Biochemist: The site on the sulfurtransferase TusA mixes hydrophobic side chains with charged ones, so an antibody has to cover greasy surface without stranding a charge away from water. What are we working with?

The target sequence: MLLTPDTPDTALADLLAAAGIDAEAGHATLDARGLNCPLPVLKARKALAGLVPGARLVVVASDPMAVIDIPHLCTSEGHRLVASQVAGRLSAYLVEKGPTLSTPSGQET

The starting antibody Fv: VH: EVQLVESGGGLVQPGGSLRLSCAASGFTVSDYHMSWVRQAPGKGLEWVSLITILGFLLYADSVKGRFIISRDNSKNTLYLQMNSLRAEDTAVYYCARVDSEASFDVWGQGTTVTVSS VL: DIQLTQSPSFLSASVGDRVTITCRASQGTNGLLAWYQQKPGKAPKLLIYGTSSLQSGVPSRFSGSGSGTEFKLTISSLQPEDFATYYCQQINPISLFTFGQGTRLEIK

In silico complex, binder last:
């Protein structure tokens, strides 16, 4: 859970609002703040693998490298980057799971 | 000492191909995002391509479909295969390492590519 | 697309002068910015990363500042070896790496 009623996170709430990401929309979430490359992208890949096509994941990161890695994960593995926002070191991404792809030989599954 | 050394530049006709190499020493290429950046004569810097630690390949729109970045970890070397070359590809090509702040902290001295009839 | 515009494009200054170069983004990103120095016939050299952090080995007379759409590189007391071309660079999720057009700093 990225935001909770009992533990306000003003910087995160502002970042999500600036990105146009509705924190209450019931998206899957990945809080990757404090993780360094390549961990945010590896965890995002794993989280997306567990979603059905069309489901959405919110990723939050504090690693400047996520600005390269998260968008490219979307392009290279067939997901859609719906929204993104950067504020200093913080960044947020709304990713929509694309069609299922096979990893070993490029086969669809 | 950390060093990048480019090679493989030269004169080539439009439509031709050329392969650039970038030998790294003092660090392991596969531990970093590695990039090519170019500079046309008398012009500014232009990002060309990047390979991530995980092997994802990224390209500027101006080269997409024509250029292929790769690495050979056993030789600690980065490559840029340039196909269907155009006059506007004429530039000095730099190999650069991407640091943990998403900046280019190590640069080679560059290799010159000239695309001319 | 984010476009970085540096001002001035050309600057003539004397040793000892305080120099400020401005980099403006075409869209507000609140992102981090880097500055590079390039001398004729040489590769660029990283000076500033993360908008304001000094790269190891870079003299303390260099400093960076800014946020939103406007960023500055300042040289507090210009030295003979500082005459070069300076580039800003920003990373963003859409176009990835964008460089400014450069600022050429020459001796007056």
């Amino acid at each position: 859970m990225l935001l909770t009623p009992d533990t306000p996170d003003t910087a995160l709430a502002d970042l999500l609002a600036a990105a146009g990401i509705d924190a209450e929309a019931g998206h899957a979430t990945l809080d990757a703040r404090g993780l360094n490359c390549p961990l945010p992208v590896l965890k995002a890949r794993k989280a997306l693998a567990g979603l059905v096509p069309g489901a959405r994941l919110v990723v939050v990161a504090s690693d400047p490298m996520a600005v390269i890695d998260i968008p490219h994960l979307c392009t290279s593995e067939g997901h859609r980057l719906v929204a993104s926002q950067v504020a200093g070191r913080l960044s947020a991404y709304l990713v929509e799971k694309g069609p299922t792809l096979s990893t070993p030989s490029g086969q669809e599954t | 000492e950390v060093q990048l050394v480019e090679s493989g530049g030269g004169l080539v006709q439009p439509g031709g191909s050329l392969r650039l190499s970038c030998a790294a020493s003092g660090f392991t290429v596969s531990d970093y995002h590695m990039s090519w950046v170019r500079q046309a004569p008398g012009k500014g810097l232009e990002w060309v391509s990047l390979i991530t630690i995980l092997g994802f390949l990224l390209y500027a729109d101006s080269v997409k479909g024509r250029f292929i970045i790769s690495r050979d970890n056993s030789k600690n070397t980065l490559y840029l295969q340039m196909n269907s070359l155009r006059a506007e590809d004429t530039a000095v090509y730099y190999c650069a390492r991407v640091d943990s702040e998403a900046s280019f902290d190590v640069w080679g001295q560059g290799t010159t590519v000239t695309v001319s009839s | 697309d984010i476009q970085l515009t540096q001002s001035p494009s050309f600057l003539s200054a004397s040793v000892g002068d305080r120099v400020t170069i401005t980099c403006r983004a075409s869209q507000g990103t609140n992102g981090l910015l880097a500055w590079y120095q390039q001398k004729p016939g040489k590769a660029p050299k990283l000076l500033i990363y993360g908008t304001s952090s000094l790269q190891s080995g870079v003299p303390s007379r260099f400093s960076g500042s800014g946020s939103g759409t406007e960023f500055k590189l300042t040289i507090s007391s210009l030295q003979p070896e500082d005459f070069a071309t300076y580039y800003c660079q920003q990373i963003n999720p859409i176009s990835l790496f964008t460089f400014g057009q450069g600022t050429r700093l020459e001796i007056k």

Structural biologist: All structures here are models, and every effect on binding is a prediction drawn from them. HC and LC mark the antibody's heavy and light chains, each numbered sequentially; residues without either label are the target's. At the start, HC CDR-H2 lies against P38, L42, I68, H72 and L73, while LC CDR-L1 meets the loop around G88 and R89. Each candidate is compared with the parent sequence, the best design up to that point.

Biochemist: What does N to L at position 30 of LC CDR-L1 do?

Structural biologist: Predicted affinity is essentially unchanged. LC N30 rests against A87 and forms a backbone hydrogen bond with G88, whereas leucine makes no lasting contact. Those interactions seem dispensable, and the parent sequence stays.

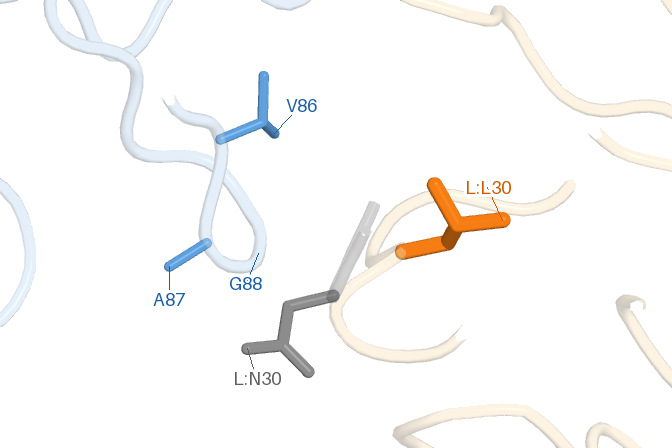
N to L at LC position 30 beside V86, A87 and G88, with the old side chain gray, the new one orange and target residues blue. In every panel, a dashed line is a polar contact in that particular model; some don't hold up in repeat predictions, and the text doesn't count them.

Biochemist: How about L to D at HC position 54, with G to Y at LC position 31?

Structural biologist: The pair is a predicted loss. HC D54 forms a salt bridge with R45 but gives up leucine's packing on P38 and L42. LC Y31 leans on V86 and G88, which glycine only grazes, while LC L32 loses R89 and LC I91 loses V67. An exposed salt bridge may poorly replace hydrophobic contact, though either change could be responsible. Neither is kept.

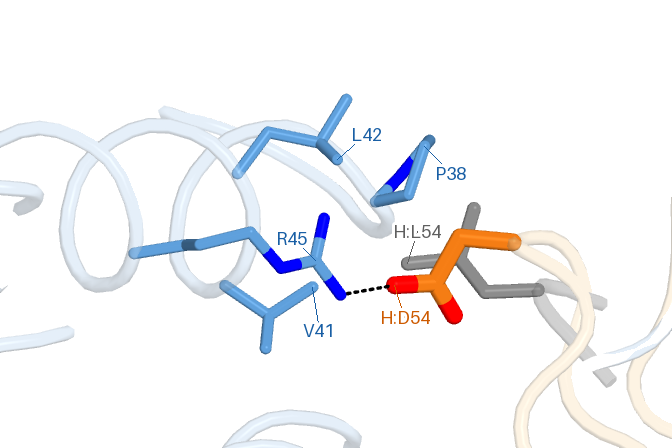
L to D at HC position 54, with P38, V41, L42 and R45.

Biochemist: In LC CDR-L3, what about I to V at position 91 and P to D at position 93?

Structural biologist: This candidate is predicted to bind about as well as the parent sequence, which stands. The smaller LC V91 still reaches V67 and I68. LC D93 keeps proline's contact with V67 but not those with S84 and V86, which suggests some tolerance here.

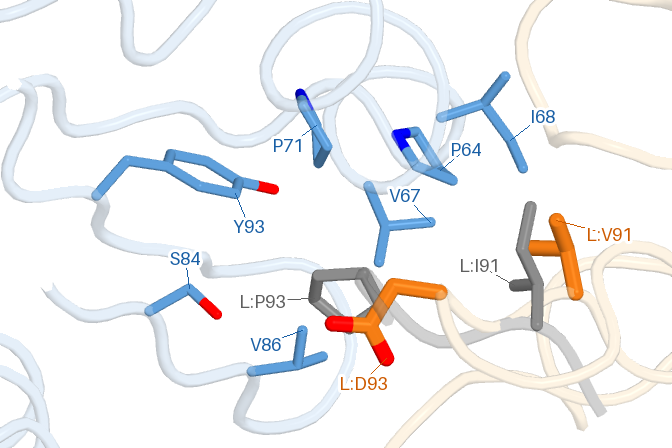
I to V at LC position 91 and P to D at LC position 93, near V67, I68, S84 and V86.

Biochemist: And F to L at position 56 of HC CDR-H2?

Structural biologist: Predicted affinity falls, so phenylalanine stays. Its ring lies against H72 and L73, whereas leucine merely brushes S76. Hydrophobicity alone seems insufficient; this stretch of helix probably needs the reach and flat face of an aromatic ring.

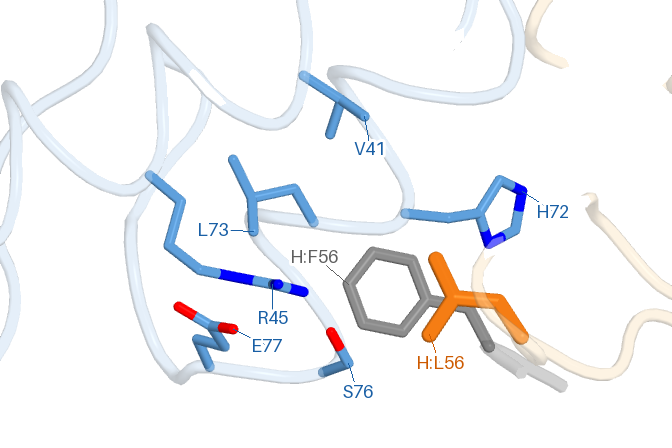
F to L at HC position 56, with H72, L73 and S76.

Biochemist: What happens with L to W at position 32 of LC CDR-L1?

Structural biologist: That is predicted to stabilize the complex. Leucine touches P64, G88 and R89; tryptophan covers P64, V86, R89 and L90. Nearby, LC T29 and LC G31 gain backbone hydrogen bonds with G88, and LC N30 settles against V86. The broad indole likely fills the space between P64 and the V86 to L90 segment, helping to seat the whole loop. LC W32 enters the parent sequence.

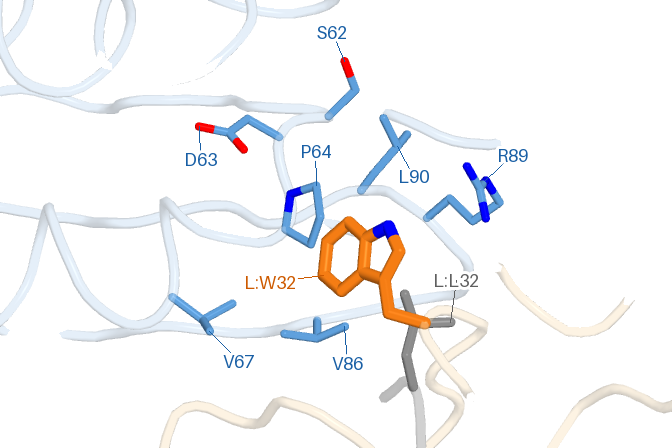
L to W at LC position 32, among P64, V86, R89 and L90.

Biochemist: Suppose the LC takes G to A at position 50 and N to Q at position 92?

Structural biologist: The computed effect is neutral, and both are set aside. In CDR-L2, LC A50 packs against R89 in place of glycine's backbone hydrogen bond to it, perhaps an even trade. LC Q92, like the asparagine, hardly reaches V67.

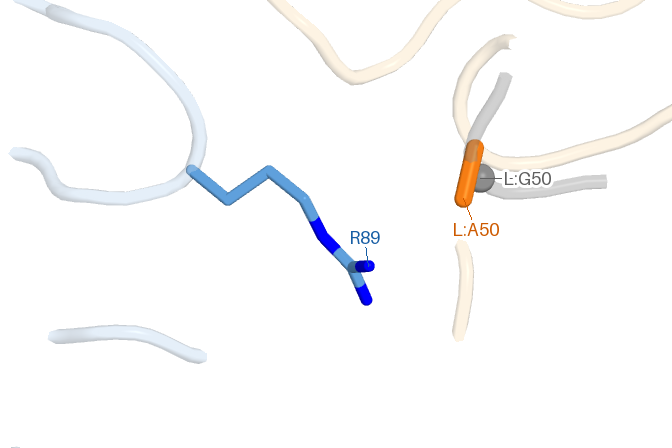
G to A at LC position 50, beside R89.

Biochemist: And in the HC, L to F at position 50 with S to D at position 100?

Structural biologist: There is no clear predicted gain or loss. HC F50 adds M65 to the existing I68 contact. In CDR-H3, HC D100 hydrogen bonds to N36, where serine only skims D63 and P64. However, HC L54 loses L42, which may offset these additions. The parent sequence is retained.

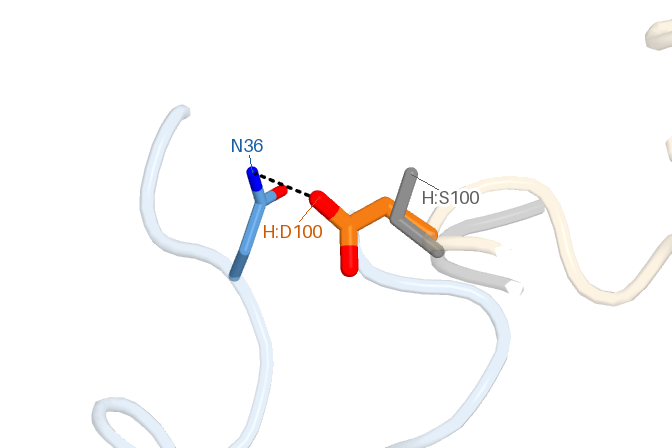
S to D at HC position 100, beside N36.

Biochemist: What about F to W at position 56 and L to F at position 58, both in HC CDR-H2?

Structural biologist: Together they give a predicted gain, and both are carried forward. HC W56 keeps the phenylalanine's contacts with D69 and H72 and reaches V41, though it touches L73 less consistently. HC F58 covers I68 and H72, as leucine does. Across the interface, LC T29 gains a hydrogen bond to the V86 backbone. Larger rings plausibly cover the helix around H72 more fully, but the credit belongs to the pair.

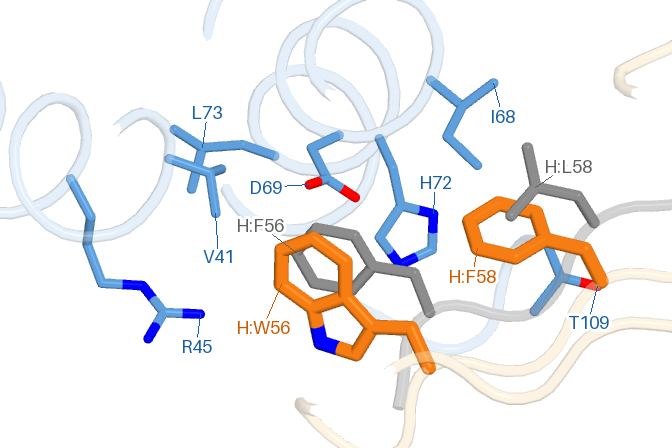
F to W at HC position 56 and L to F at HC position 58, with V41, I68, D69, H72 and L73.

Biochemist: Does S to N at HC position 100 matter on its own?

Structural biologist: Predicted affinity holds level. Asparagine rests on N36, while serine only grazes N36, D63 and P64. This closer polar contact apparently adds little, so serine remains.

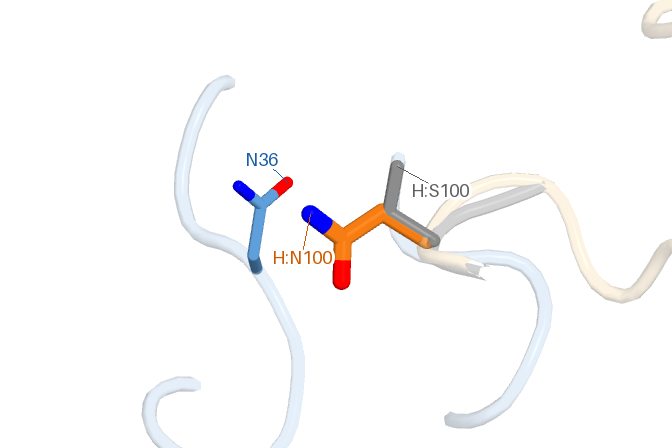
S to N at HC position 100, next to N36.

Biochemist: And that same S to N at HC position 100, combined with L to I at LC position 96?

Structural biologist: This candidate is predicted to bind better and becomes the parent sequence. HC N100 again meets N36, and in CDR-L3, LC I96 sits on I68 just as leucine does. LC W32 picks up D63, while LC I91 loses V67. Since asparagine alone is neutral, the gain probably depends on isoleucine, by itself or in combination. The contacts do not show why.

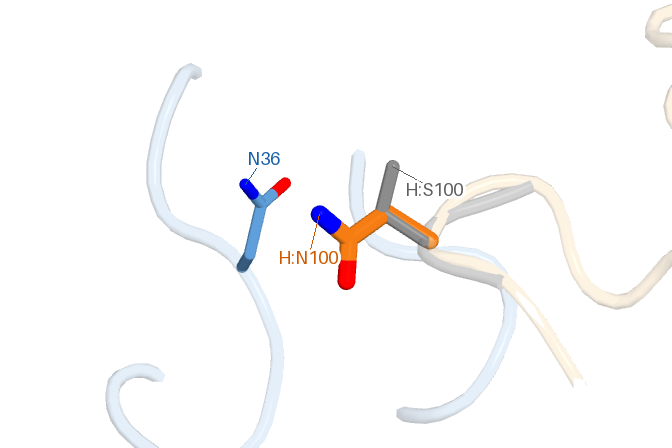
S to N at HC position 100, shown with N36.

Biochemist: What follows from E to Y at HC position 101 and W to G at LC position 32?

Structural biologist: The combination is computed to be unfavorable and is dropped. HC Y101 packs against R89 but cannot replace glutamate's salt bridge. LC G32 abandons the whole patch under the indole, from S62 and P64 across to V86 and L90. LC T29 also loses its hydrogen bonds, and HC A102 leaves P64. Removing the ring is a likely cause, although the changes cannot be separated.

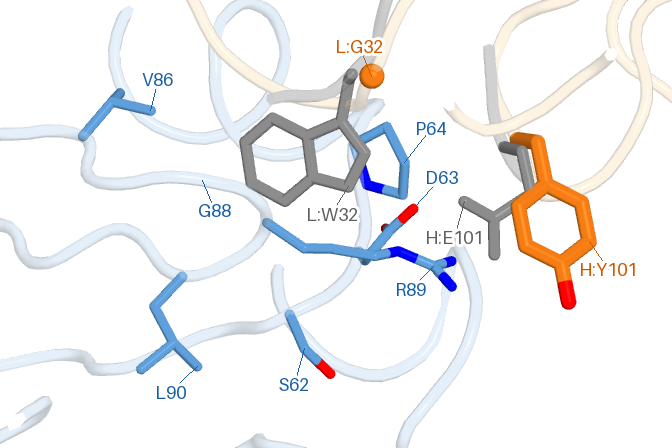
W to G at LC position 32 and E to Y at HC position 101, around P64, V86, R89 and L90.

Biochemist: Then what about W to Y at LC position 32?

Structural biologist: Predicted binding is about the same, and tryptophan stays. Tyrosine covers less but retains P64 and R89, and hydrogen bonds to the S62 backbone. LC T29 loses its hydrogen bonds, while LC G50 gains one to R89. Either large aromatic appears to serve, with polar contacts perhaps making up for the smaller ring.

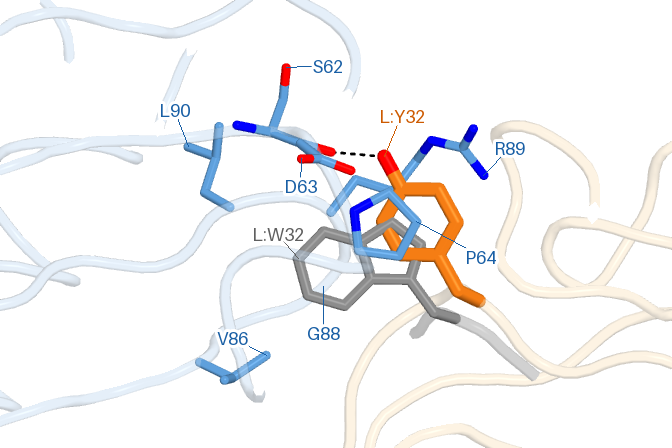
W to Y at LC position 32, with S62, P64 and R89.

Biochemist: How do N to Q at HC position 100 and G to D at LC position 31 fare?

Structural biologist: They leave predicted affinity much as it is and are not adopted. HC Q100 still touches N36. LC D31 keeps the backbone hydrogen bond with G88, which needs no particular side chain, and packs there too. LC T29 loses its hydrogen bonds at no evident net cost.

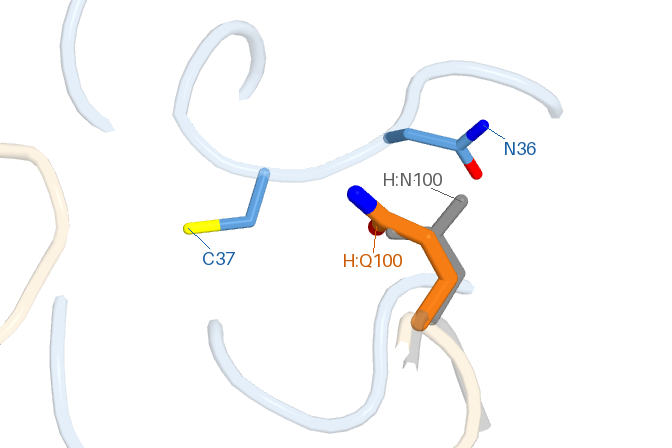
N to Q at HC position 100, near N36 and C37.

Biochemist: And N to G at HC position 100, with G to K at LC position 50?

Structural biologist: Neither a gain nor a loss is predicted, so the parent sequence stands. HC G100 gives up N36. LC K50 packs on R89 and hydrogen bonds to it through the backbone, where glycine now scarcely touches it. The salt bridge from HC E101 to R89 disappears, so it may be replaceable.

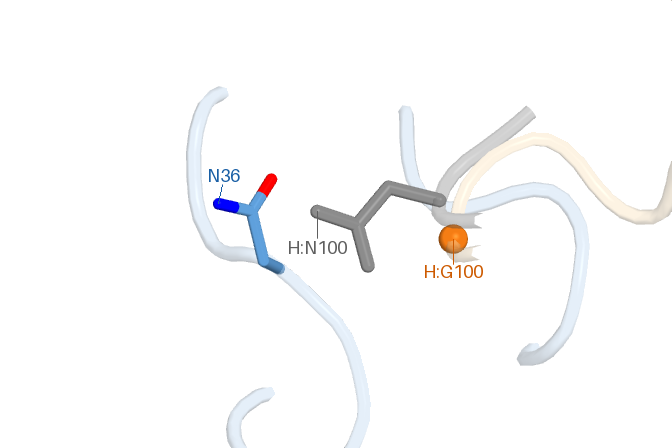
N to G at HC position 100, beside N36.

Biochemist: What does I to H at position 53 of HC CDR-H2 do?

Structural biologist: It is predicted to destabilize the complex, so isoleucine remains. Both side chains touch P38, and the contacts alone do not explain the difference. Possibly a polar imidazole suits proline's nonpolar ring less well than a branched hydrocarbon does.

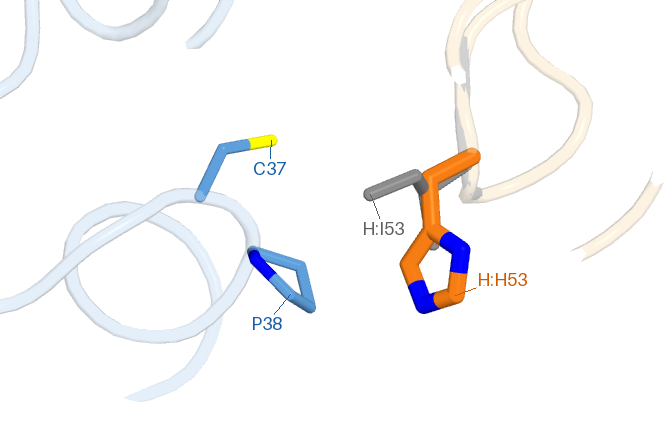
I to H at HC position 53, with C37 and P38.

Biochemist: What about G to A at position 31 and I to Y at position 96, both in the LC?

Structural biologist: The candidate is computed to be roughly neutral and is not kept. LC A31 preserves the backbone hydrogen bond with G88 and adds packing there, while LC T29 loses its hydrogen bonds. LC Y96 still covers I68, so isoleucine does not appear uniquely suited to that spot.

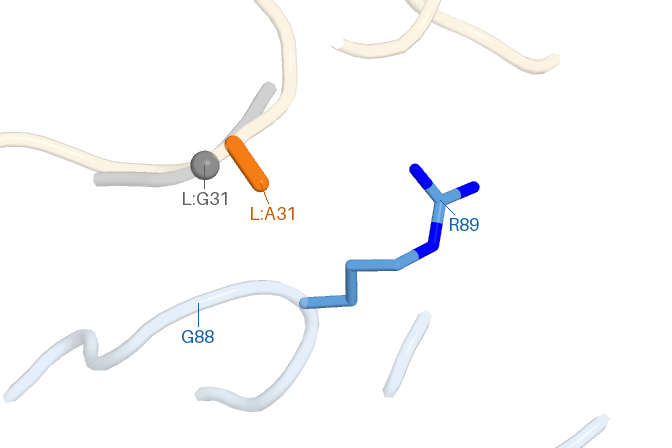
G to A at LC position 31, near G88 and R89.

Biochemist: And T to G at LC position 29?

Structural biologist: Predicted affinity barely moves, and threonine stays. Glycine loses the hydrogen bonds to the V86 and G88 backbones, and HC I53 slips off P38. Those bonds may contribute little because water can satisfy the same groups.

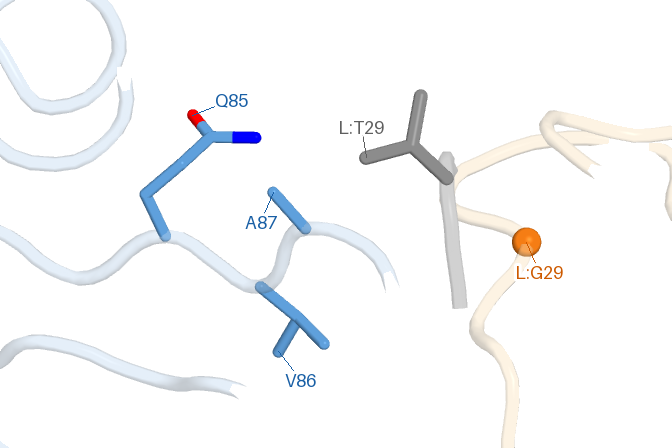
T to G at LC position 29, alongside Q85, V86 and A87.

Biochemist: Which design comes out best overall?

Structural biologist: The one carrying HC W56, HC F58, HC N100, LC W32 and LC I96. It has a large predicted gain over the start, and its interface is modeled with confidence.

Its sequence: VH: EVQLVESGGGLVQPGGSLRLSCAASGFTVSDYHMSWVRQAPGKGLEWVSLITILGWLFYADSVKGRFIISRDNSKNTLYLQMNSLRAEDTAVYYCARVDNEASFDVWGQGTTVTVSS VL: DIQLTQSPSFLSASVGDRVTITCRASQGTNGWLAWYQQKPGKAPKLLIYGTSSLQSGVPSRFSGSGSGTEFKLTISSLQPEDFATYYCQQINPISIFTFGQGTRLEIK

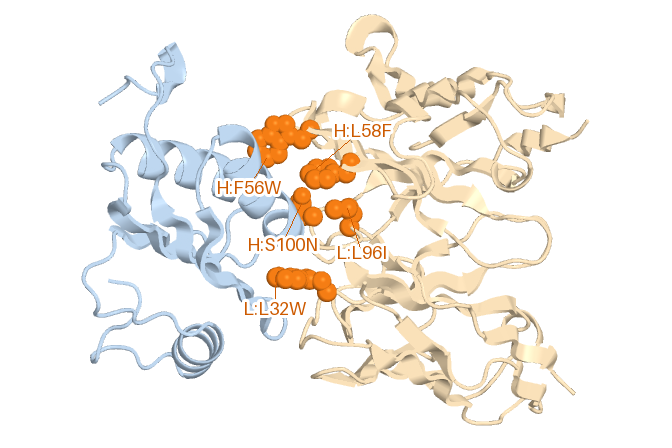
The whole final complex, with the target pale blue, the antibody pale orange and side chains that differ from the start as orange spheres.

Biochemist: So what does this target want from a binder?

Structural biologist: The predictions favor large aromatics in two places. One is LC position 32, where tryptophan or tyrosine lies against P64 and R89. The other is HC position 56, best as tryptophan paired with HC F58, along the helix bearing I68 and H72. They also favor aliphatic side chains at HC positions 53 and 54 near P38, and nonpolar cover for I68 from LC positions 91 and 96.

Polar contacts at LC positions 29 and 30 and HC position 100 seem to matter less. The models argue against leucine at HC position 56 and histidine at HC position 53. Less certainly, since each comes with a second change, they also discourage aspartate at HC position 54 and stripping the ring from LC position 32.